Researcher: Which surface does this nanobody cover? The target is a DUF6894 family protein, or possibly one domain of it, from an unclassified Methylobacterium.

Target: MRYFFDVHAGSLSDWDDVGIFVKDLDDAVSHATYMLAVVLGDIDRLGGDRHAVIMIRDSSGIPIATVKGHGREEPRVIFSLRR

Starting binder: QVQLVESGGGLVQAGGSLRLSCAASGFTSNSYVAYWYRQAPGKEREWVAAIGGSNGYTRYADSVKGRFTISRDNAKNTVYLQMNSLKPEDTAVYYCNVLDLSSDDDQNFYWGQGTQVTVSA

In silico complex, binder last:
Amino acid sequence: MRYFFDVHAGSLSDWDDVGIFVKDLDDAVSHATYMLAVVLGDIDRLGGDRHAVIMIRDSSGIPIATVKGHGREEPRVIFSLRR
Amino acid sequence: QVQLVESGGGLVQAGGSLRLSCAASGFTSNSYVAYWYRQAPGKEREWVAAIGGSNGYTRYADSVKGRFTISRDNAKNTVYLQMNSLKPEDTAVYYCNVLDLSSDDDQNFYWGQGTQVTVSA
Repeated sequence: MRYFFDVHAGSLSDWDDVGIFVKDLDDAVSHATYMLAVVLGDIDRLGGDRHAVIMIRDSSGIPIATVKGHGREEPRVIFSLRR
Repeated sequence: QVQLVESGGGLVQAGGSLRLSCAASGFTSNSYVAYWYRQAPGKEREWVAAIGGSNGYTRYADSVKGRFTISRDNAKNTVYLQMNSLKPEDTAVYYCNVLDLSSDDDQNFYWGQGTQVTVSA
């Protein structure tokens, strides 16, 4: 299934126009968690506030989950409550 | 708590224009992403437009590029969708949704009742 992964970190907002084919939503969350770690690592190297959000959108472009990182906390996965 | 109210829908002839509004309350910052979606009878909800983050970028579905413009007024906490050159295929209920980038709130996916847009041939 194809999912889109938007990145939001401070003044950076990057819209994913391409998307990635993964097996299912669990794999999409794993991918977003990896992206978050990379983004937070880049923020550390630049001396910024360690805060970022990855928005997961489904094949229709609908937001279905976010993966949020703040400081050294474990990433938080938040799913849409509406179907 | 975030509350969203969509308005501005109605009946219009093909080629006409409408401006939709999404009034948002309960936000604590101007750092948010806003989306417009639509759902036609018997179809899945589809994304229409987005306006993003502090850099304010805009994105559009191919079916509406050049006809629709998303914008926002941060002083009023309101997101707009200007719809020009409307077609019968644009007939749908239009919904807005916002993501507050500064919030640790677990409920970022609020959906309002929507506003009906009907485009007659």

Modeller: It covers strands and adjoining loops, with hydrophobic Trp15, Met55 and Pro63 and charged Asp17, Lys68 and Arg76. Numbering is sequential along each chain, without an antibody scheme. Every structure and outcome here is a computed prediction rather than a laboratory measurement.

Researcher: Taking mutations as the binder's and their contact partners as the target's, how does Ser54→Arg/Asn55→Gln/Arg59→Tyr fare?

Modeller: It underperforms the starting design in silico. Arg59 originally lies against Trp15 and forms a salt bridge with Asp17, while the other two only graze the target. Tyrosine cannot supply that charge, but the variant has no reliable placement, so the cause stays uncertain.

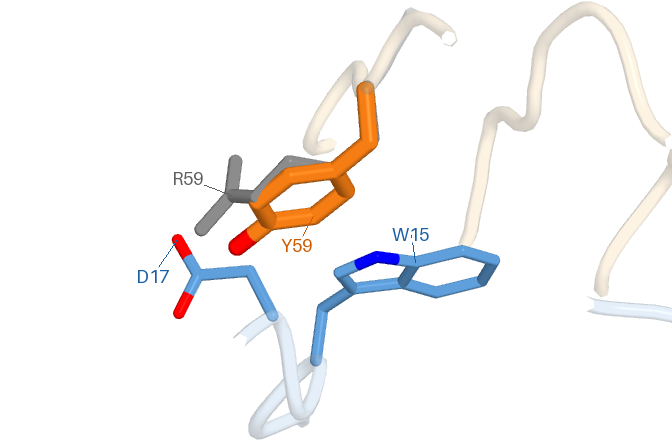
Arg59→Tyr with target Trp15 and Asp17, showing the old side chain in gray, the new in orange and the target's residues in blue. Dashes in these pictures mark polar contacts in a single prediction; the description keeps to bonds found in a majority of the models.

Researcher: What about Tyr35→Met, in CDR1?

Modeller: It comes out about level, so the starting design remains the incumbent. Methionine meets Trp15, Met55 and Pro63 just as tyrosine does, suggesting that the aromatic ring is dispensable.

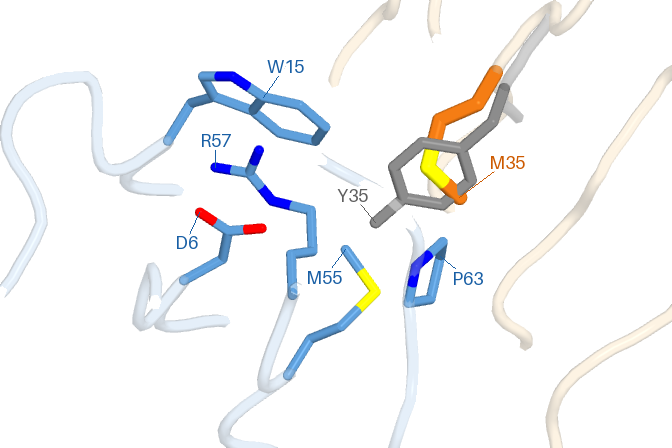
Tyr35→Met with target Trp15, Met55 and Pro63.

Researcher: And Tyr57→Arg/Asp104→Leu/Asn108→Thr?

Modeller: That underperforms in silico. Arg57 keeps the Trp15 contact and hydrogen-bonds to the Ser13 backbone, while Thr108 gains a bond to Thr66. However, position 104 trades its backbone bond to Arg76 for contact with His70, and binder Tyr35 leaves Trp15. Those losses may outweigh the gains.

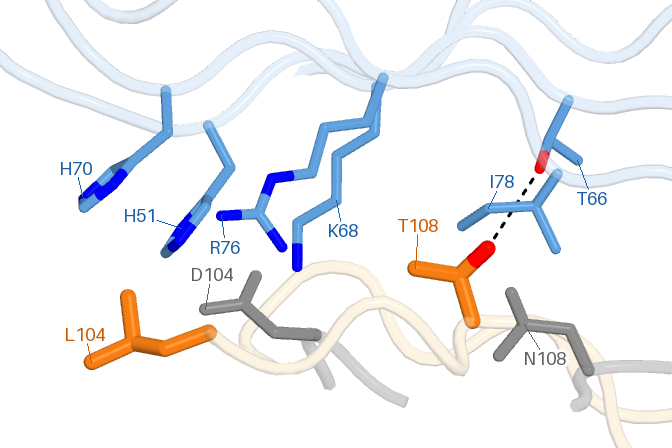
Asp104→Leu/Asn108→Thr with target Thr66, Lys68, His70 and Arg76.

Researcher: How does Asp105→Ser/Phe109→Arg do, in CDR3?

Modeller: It underperforms badly in silico, with no dependable binding position. Asp105 starts with only marginal contacts, whereas Phe109 covers a patch including Met55, Pro63 and Ala65. A long cationic side chain may suit that largely nonpolar surface poorly, though the two mutations cannot be separated.

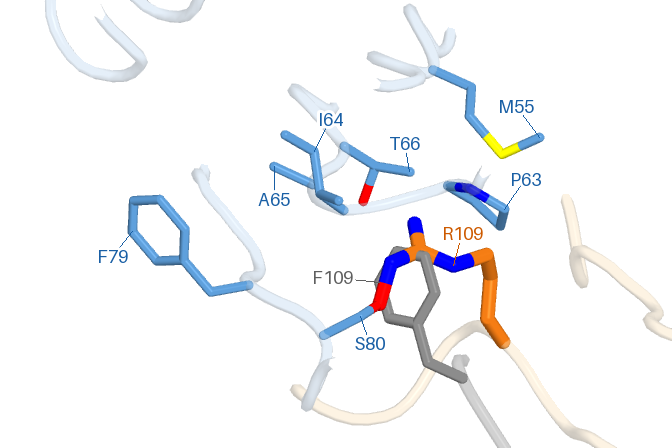
Phe109→Arg with target Met55, Pro63, Ala65 and Ser80.

Researcher: What happens with Gly53→Gln/Tyr57→Ile/Ser102→Arg?

Modeller: This variant outperforms the incumbent in silico, and all three mutations carry forward. Positions 53 and 102 go from fleeting contact to specific partnerships: Gln53 hydrogen-bonds to the Gly10 backbone, and Arg102 forms a salt bridge with Asp49 while resting on His51. Ile57 retains Trp15, and the CDR3 backbone gains bonds to Lys68. Longer polar side chains plausibly help by reaching unused partners, but none earns individual credit.

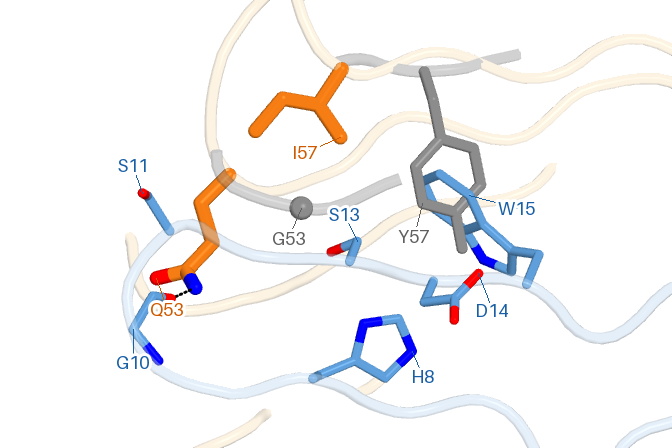
Gly53→Gln/Tyr57→Ile with target Gly10, Ser13 and Trp15.

Researcher: And Tyr35→Met on this background?

Modeller: Here it outperforms by a wide margin in silico and joins the incumbent. Tyr35 hydrogen-bonds to Trp15 and touches Met55, whereas Met35 merely brushes Trp15 and Pro63. Elsewhere, binder Asp104 pairs with Lys68, replacing backbone bonds from positions 100 and 101, and binder Trp111 reaches Pro63. The local contacts don't explain the gain; perhaps a slimmer side chain lets this version settle differently. The same mutation can matter differently as its neighbours change.

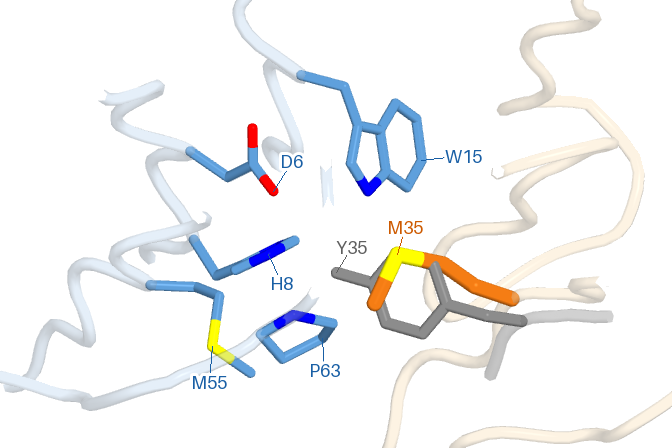
Tyr35→Met with target His8, Trp15, Met55 and Pro63.

Researcher: What of Thr58→Gly/Arg59→Gln, in CDR2?

Modeller: In silico, it underperforms heavily. Gln59 still lies against Trp15 but lacks arginine's bond to that residue's backbone and its salt bridge with Asp17. Gly58 loses a faint contact, and binder Ile57 leaves Trp15. Both the missing charge and glycine's flexibility could contribute.

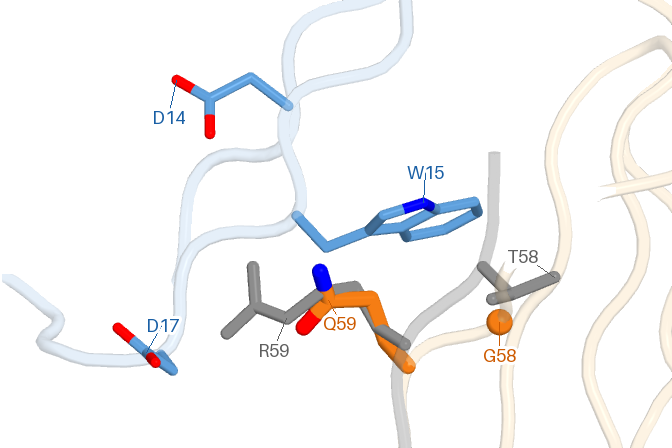
Thr58→Gly/Arg59→Gln with target Asp14, Trp15 and Asp17.

Researcher: And Asp106→Trp alone?

Modeller: It also underperforms by a long way in silico. A salt bridge with Arg76 gives way to contact with Leu81. This part of CDR3 apparently benefits more from a small acidic side chain than from added hydrophobic surface.

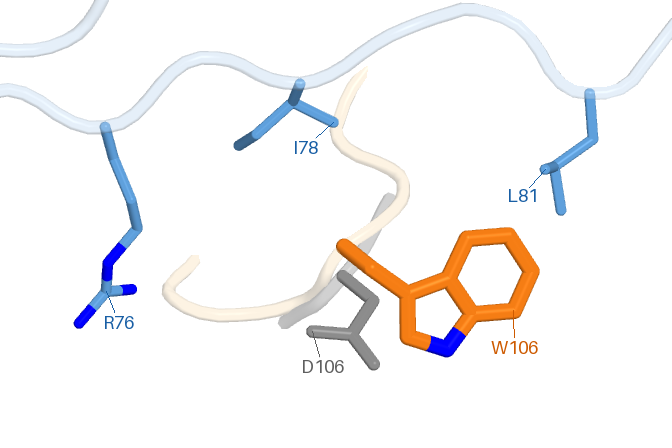
Asp106→Trp with target Arg76, Ile78 and Leu81.

Researcher: How about Leu101→Phe/Asp105→Ser?

Modeller: The pair underperforms in silico. Leu101 nestles against His8 and Val53, with a backbone bond to His51. Phenylalanine keeps Val53 but loses His8, and its backbone bonds to Lys68 instead. Ser105 loses the backbone bond to Arg76. Either change could disturb how the loop sits.

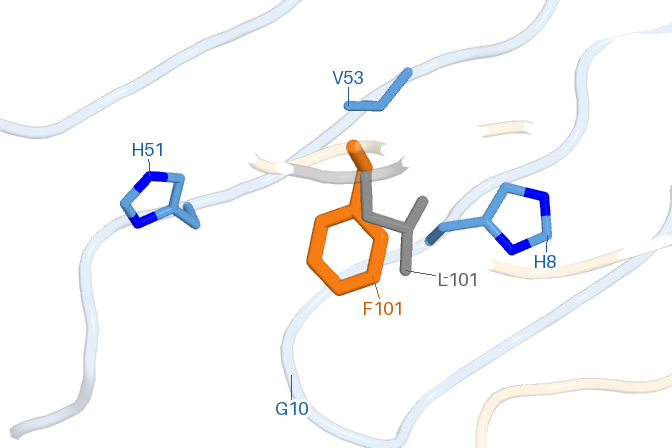
Leu101→Phe with target His8, His51 and Val53.

Researcher: What does Leu99→Phe/Arg102→Asn/Asn108→Asp give?

Modeller: A variant that underperforms severely in silico. Phe99 spreads beyond Val53 and Met55 to His8, Thr66 and Lys68. Asp108 gains a salt bridge with Lys68, but binder Asp104 loses its own, and Asn102 gives up the Asp49 pairing. The new bridge may therefore be just an exchange, set against a real loss.

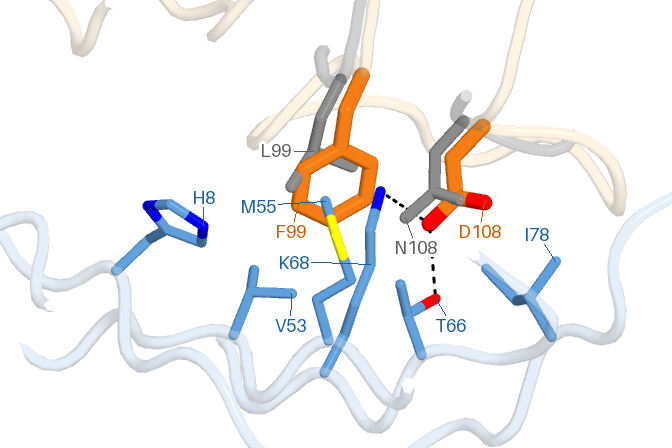
Leu99→Phe/Asn108→Asp with target Val53, Met55, Thr66 and Lys68.

Researcher: And Met35→Ile/Asp105→Asn/Asn108→Pro?

Modeller: This one underperforms sharply in silico. Ile35 sits more firmly on Pro63, and Asn105 preserves the backbone bond to Arg76. Pro108 keeps Ile78 but loses the Thr66 hydrogen bond, while binder Tyr37 loses its bond to the Gly61 backbone. Proline's rigidity and lack of a hydrogen-bond donor are suspects, though unproven.

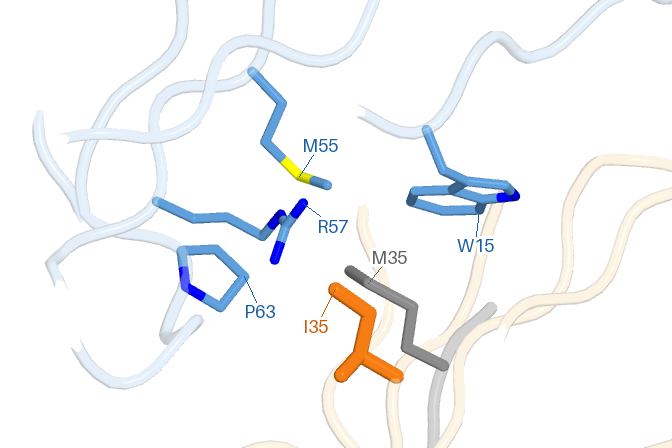
Met35→Ile with target Trp15, Met55 and Pro63.

Researcher: How does Ile57→Leu/Phe109→Asn compare?

Modeller: It outperforms in silico and becomes the incumbent. Leu57 extends beyond Trp15 to Leu12 and Ser13. Asn109 surrenders most of phenylalanine's broad footprint, but keeps Met55 and hydrogen-bonds to Ser80. Binder Leu99 also reaches Thr66, and Trp111 reaches Ile62. Either mutation may drive the gain, but position 109 evidently tolerates a small, neutral polar residue.

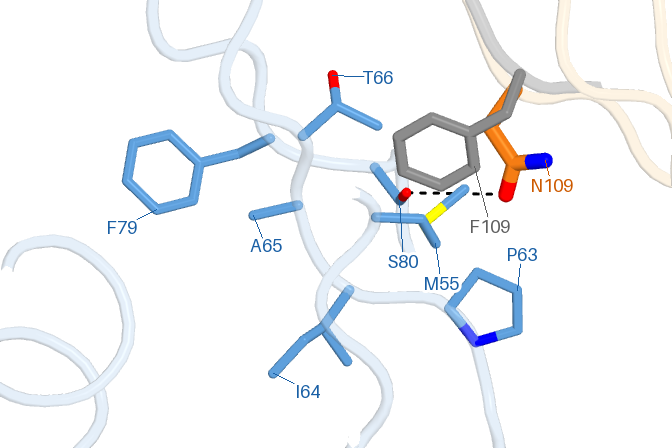
Phe109→Asn with target Met55, Pro63, Thr66 and Ser80.

Researcher: What about Ile51→Leu/Leu57→Met?

Modeller: It roughly ties, and the incumbent stays. Position 51 hardly reaches Trp15 either way, and Met57 covers Leu12, Ser13 and Trp15 as leucine does. Both unbranched methionine and branched leucine seem to fit there.

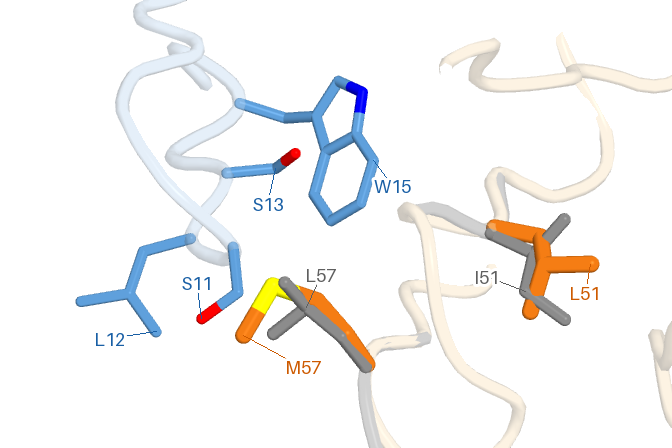
Ile51→Leu/Leu57→Met with target Leu12, Ser13 and Trp15.

Researcher: And Leu99→Phe by itself?

Modeller: On its own it underperforms greatly in silico. The ring adds His8 and Val53 to leucine's Met55 and Thr66, yet binder Leu57 loses Ser13 and Trp15, and Asn109 loses Met55. Extra bulk probably props other parts of the interface apart, which would also fit the earlier variant containing Phe99.

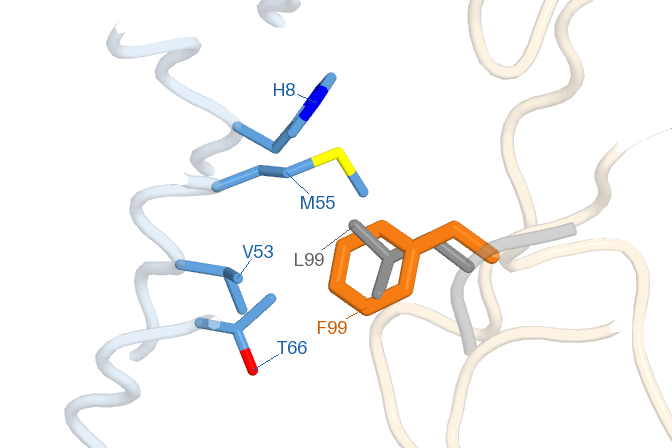
Leu99→Phe with target His8, Val53, Met55 and Thr66.

Researcher: What comes of Ala50→Glu/Gly52→Asp/Arg102→Glu?

Modeller: The trio underperforms drastically in silico. Glu50 adds a hydrogen bond to Trp15 but brings negative charge near Asp6. Asp52 goes from glancing contact to bonding with His8 and Ser13. Meanwhile, Glu102 abandons Asp49 and His51 for a backbone bond to Lys68, and binder Gln53 loses Gly10. Poorly matched charges plausibly cost more than the new bonds return.

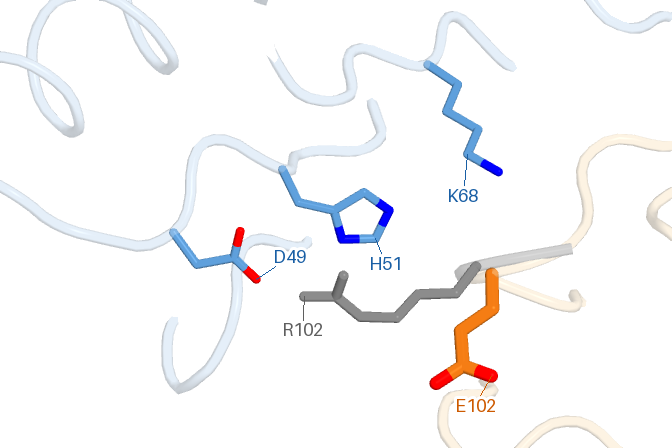
Arg102→Glu with target Asp49, His51 and Lys68.

Researcher: And Asn108→Tyr?

Modeller: It underperforms by a large margin in silico. Tyrosine lies across Thr66, Lys68 and Ile78 but forfeits asparagine's hydrogen bond to Thr66. The binder's Leu99–Thr66, Leu57–Trp15 and Asp105–Arg76 contacts also disappear, suggesting that the ring is too large.

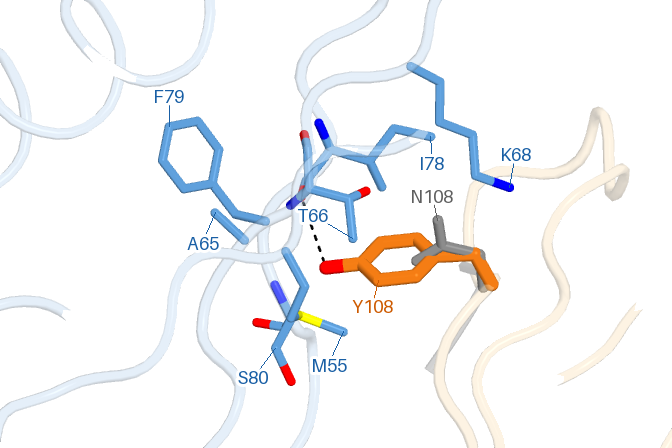
Asn108→Tyr with target Thr66, Lys68 and Ile78.

Researcher: Which design is best overall?

Modeller: The one carrying Tyr35→Met/Gly53→Gln/Tyr57→Leu/Ser102→Arg/Phe109→Asn. It far outperforms the start in silico, and its interface is predicted with confidence.

Final binder: QVQLVESGGGLVQAGGSLRLSCAASGFTSNSYVAMWYRQAPGKEREWVAAIGQSNGLTRYADSVKGRFTISRDNAKNTVYLQMNSLKPEDTAVYYCNVLDLRSDDDQNNYWGQGTQVTVSA

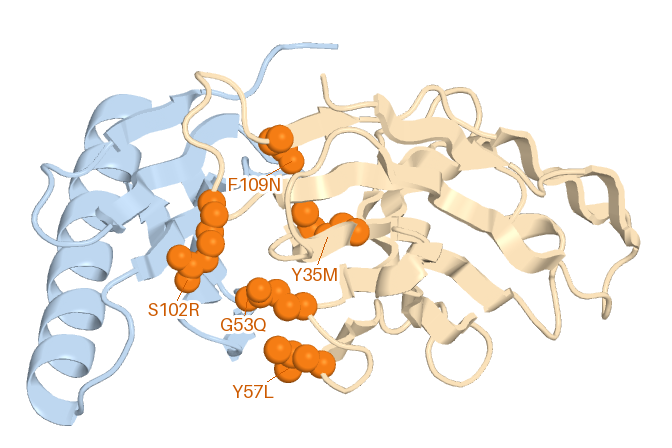
The final complex, with the target in pale blue, the binder in pale orange and side chains differing from the start as orange spheres.

Researcher: So what does this target want from a binder?

Modeller: The predictions favor close-fitting aliphatic side chains: binder Leu99 against Met55 and Thr66, Leu101 against His8 and Val53, and leucine or methionine at 57 over Leu12, Ser13 and Trp15. Binder Ala50 and Arg59 also flank Trp15, while framework Tyr37 and Trp111 cover Ile62 and Pro63. Methionine suits position 35, depending on its surroundings.

Among polar contacts, they favor binder Arg102 facing Asp49, Gln53 reaching Gly10, Asn108 bonding to Thr66 and Asn109 to Ser80. The backbone of binder residues 103 to 105 holds Lys68 and Arg76. Asp106 is worth keeping, although its salt bridge is absent from the final model, as is Arg59's.

The clearest things to avoid are the aromatics tested alone: phenylalanine at 99, tryptophan at 106 and tyrosine at 108. Combined variants also argue, less directly, against replacing Arg59 or Arg102 and against placing acids near target Asp6 or Asp49.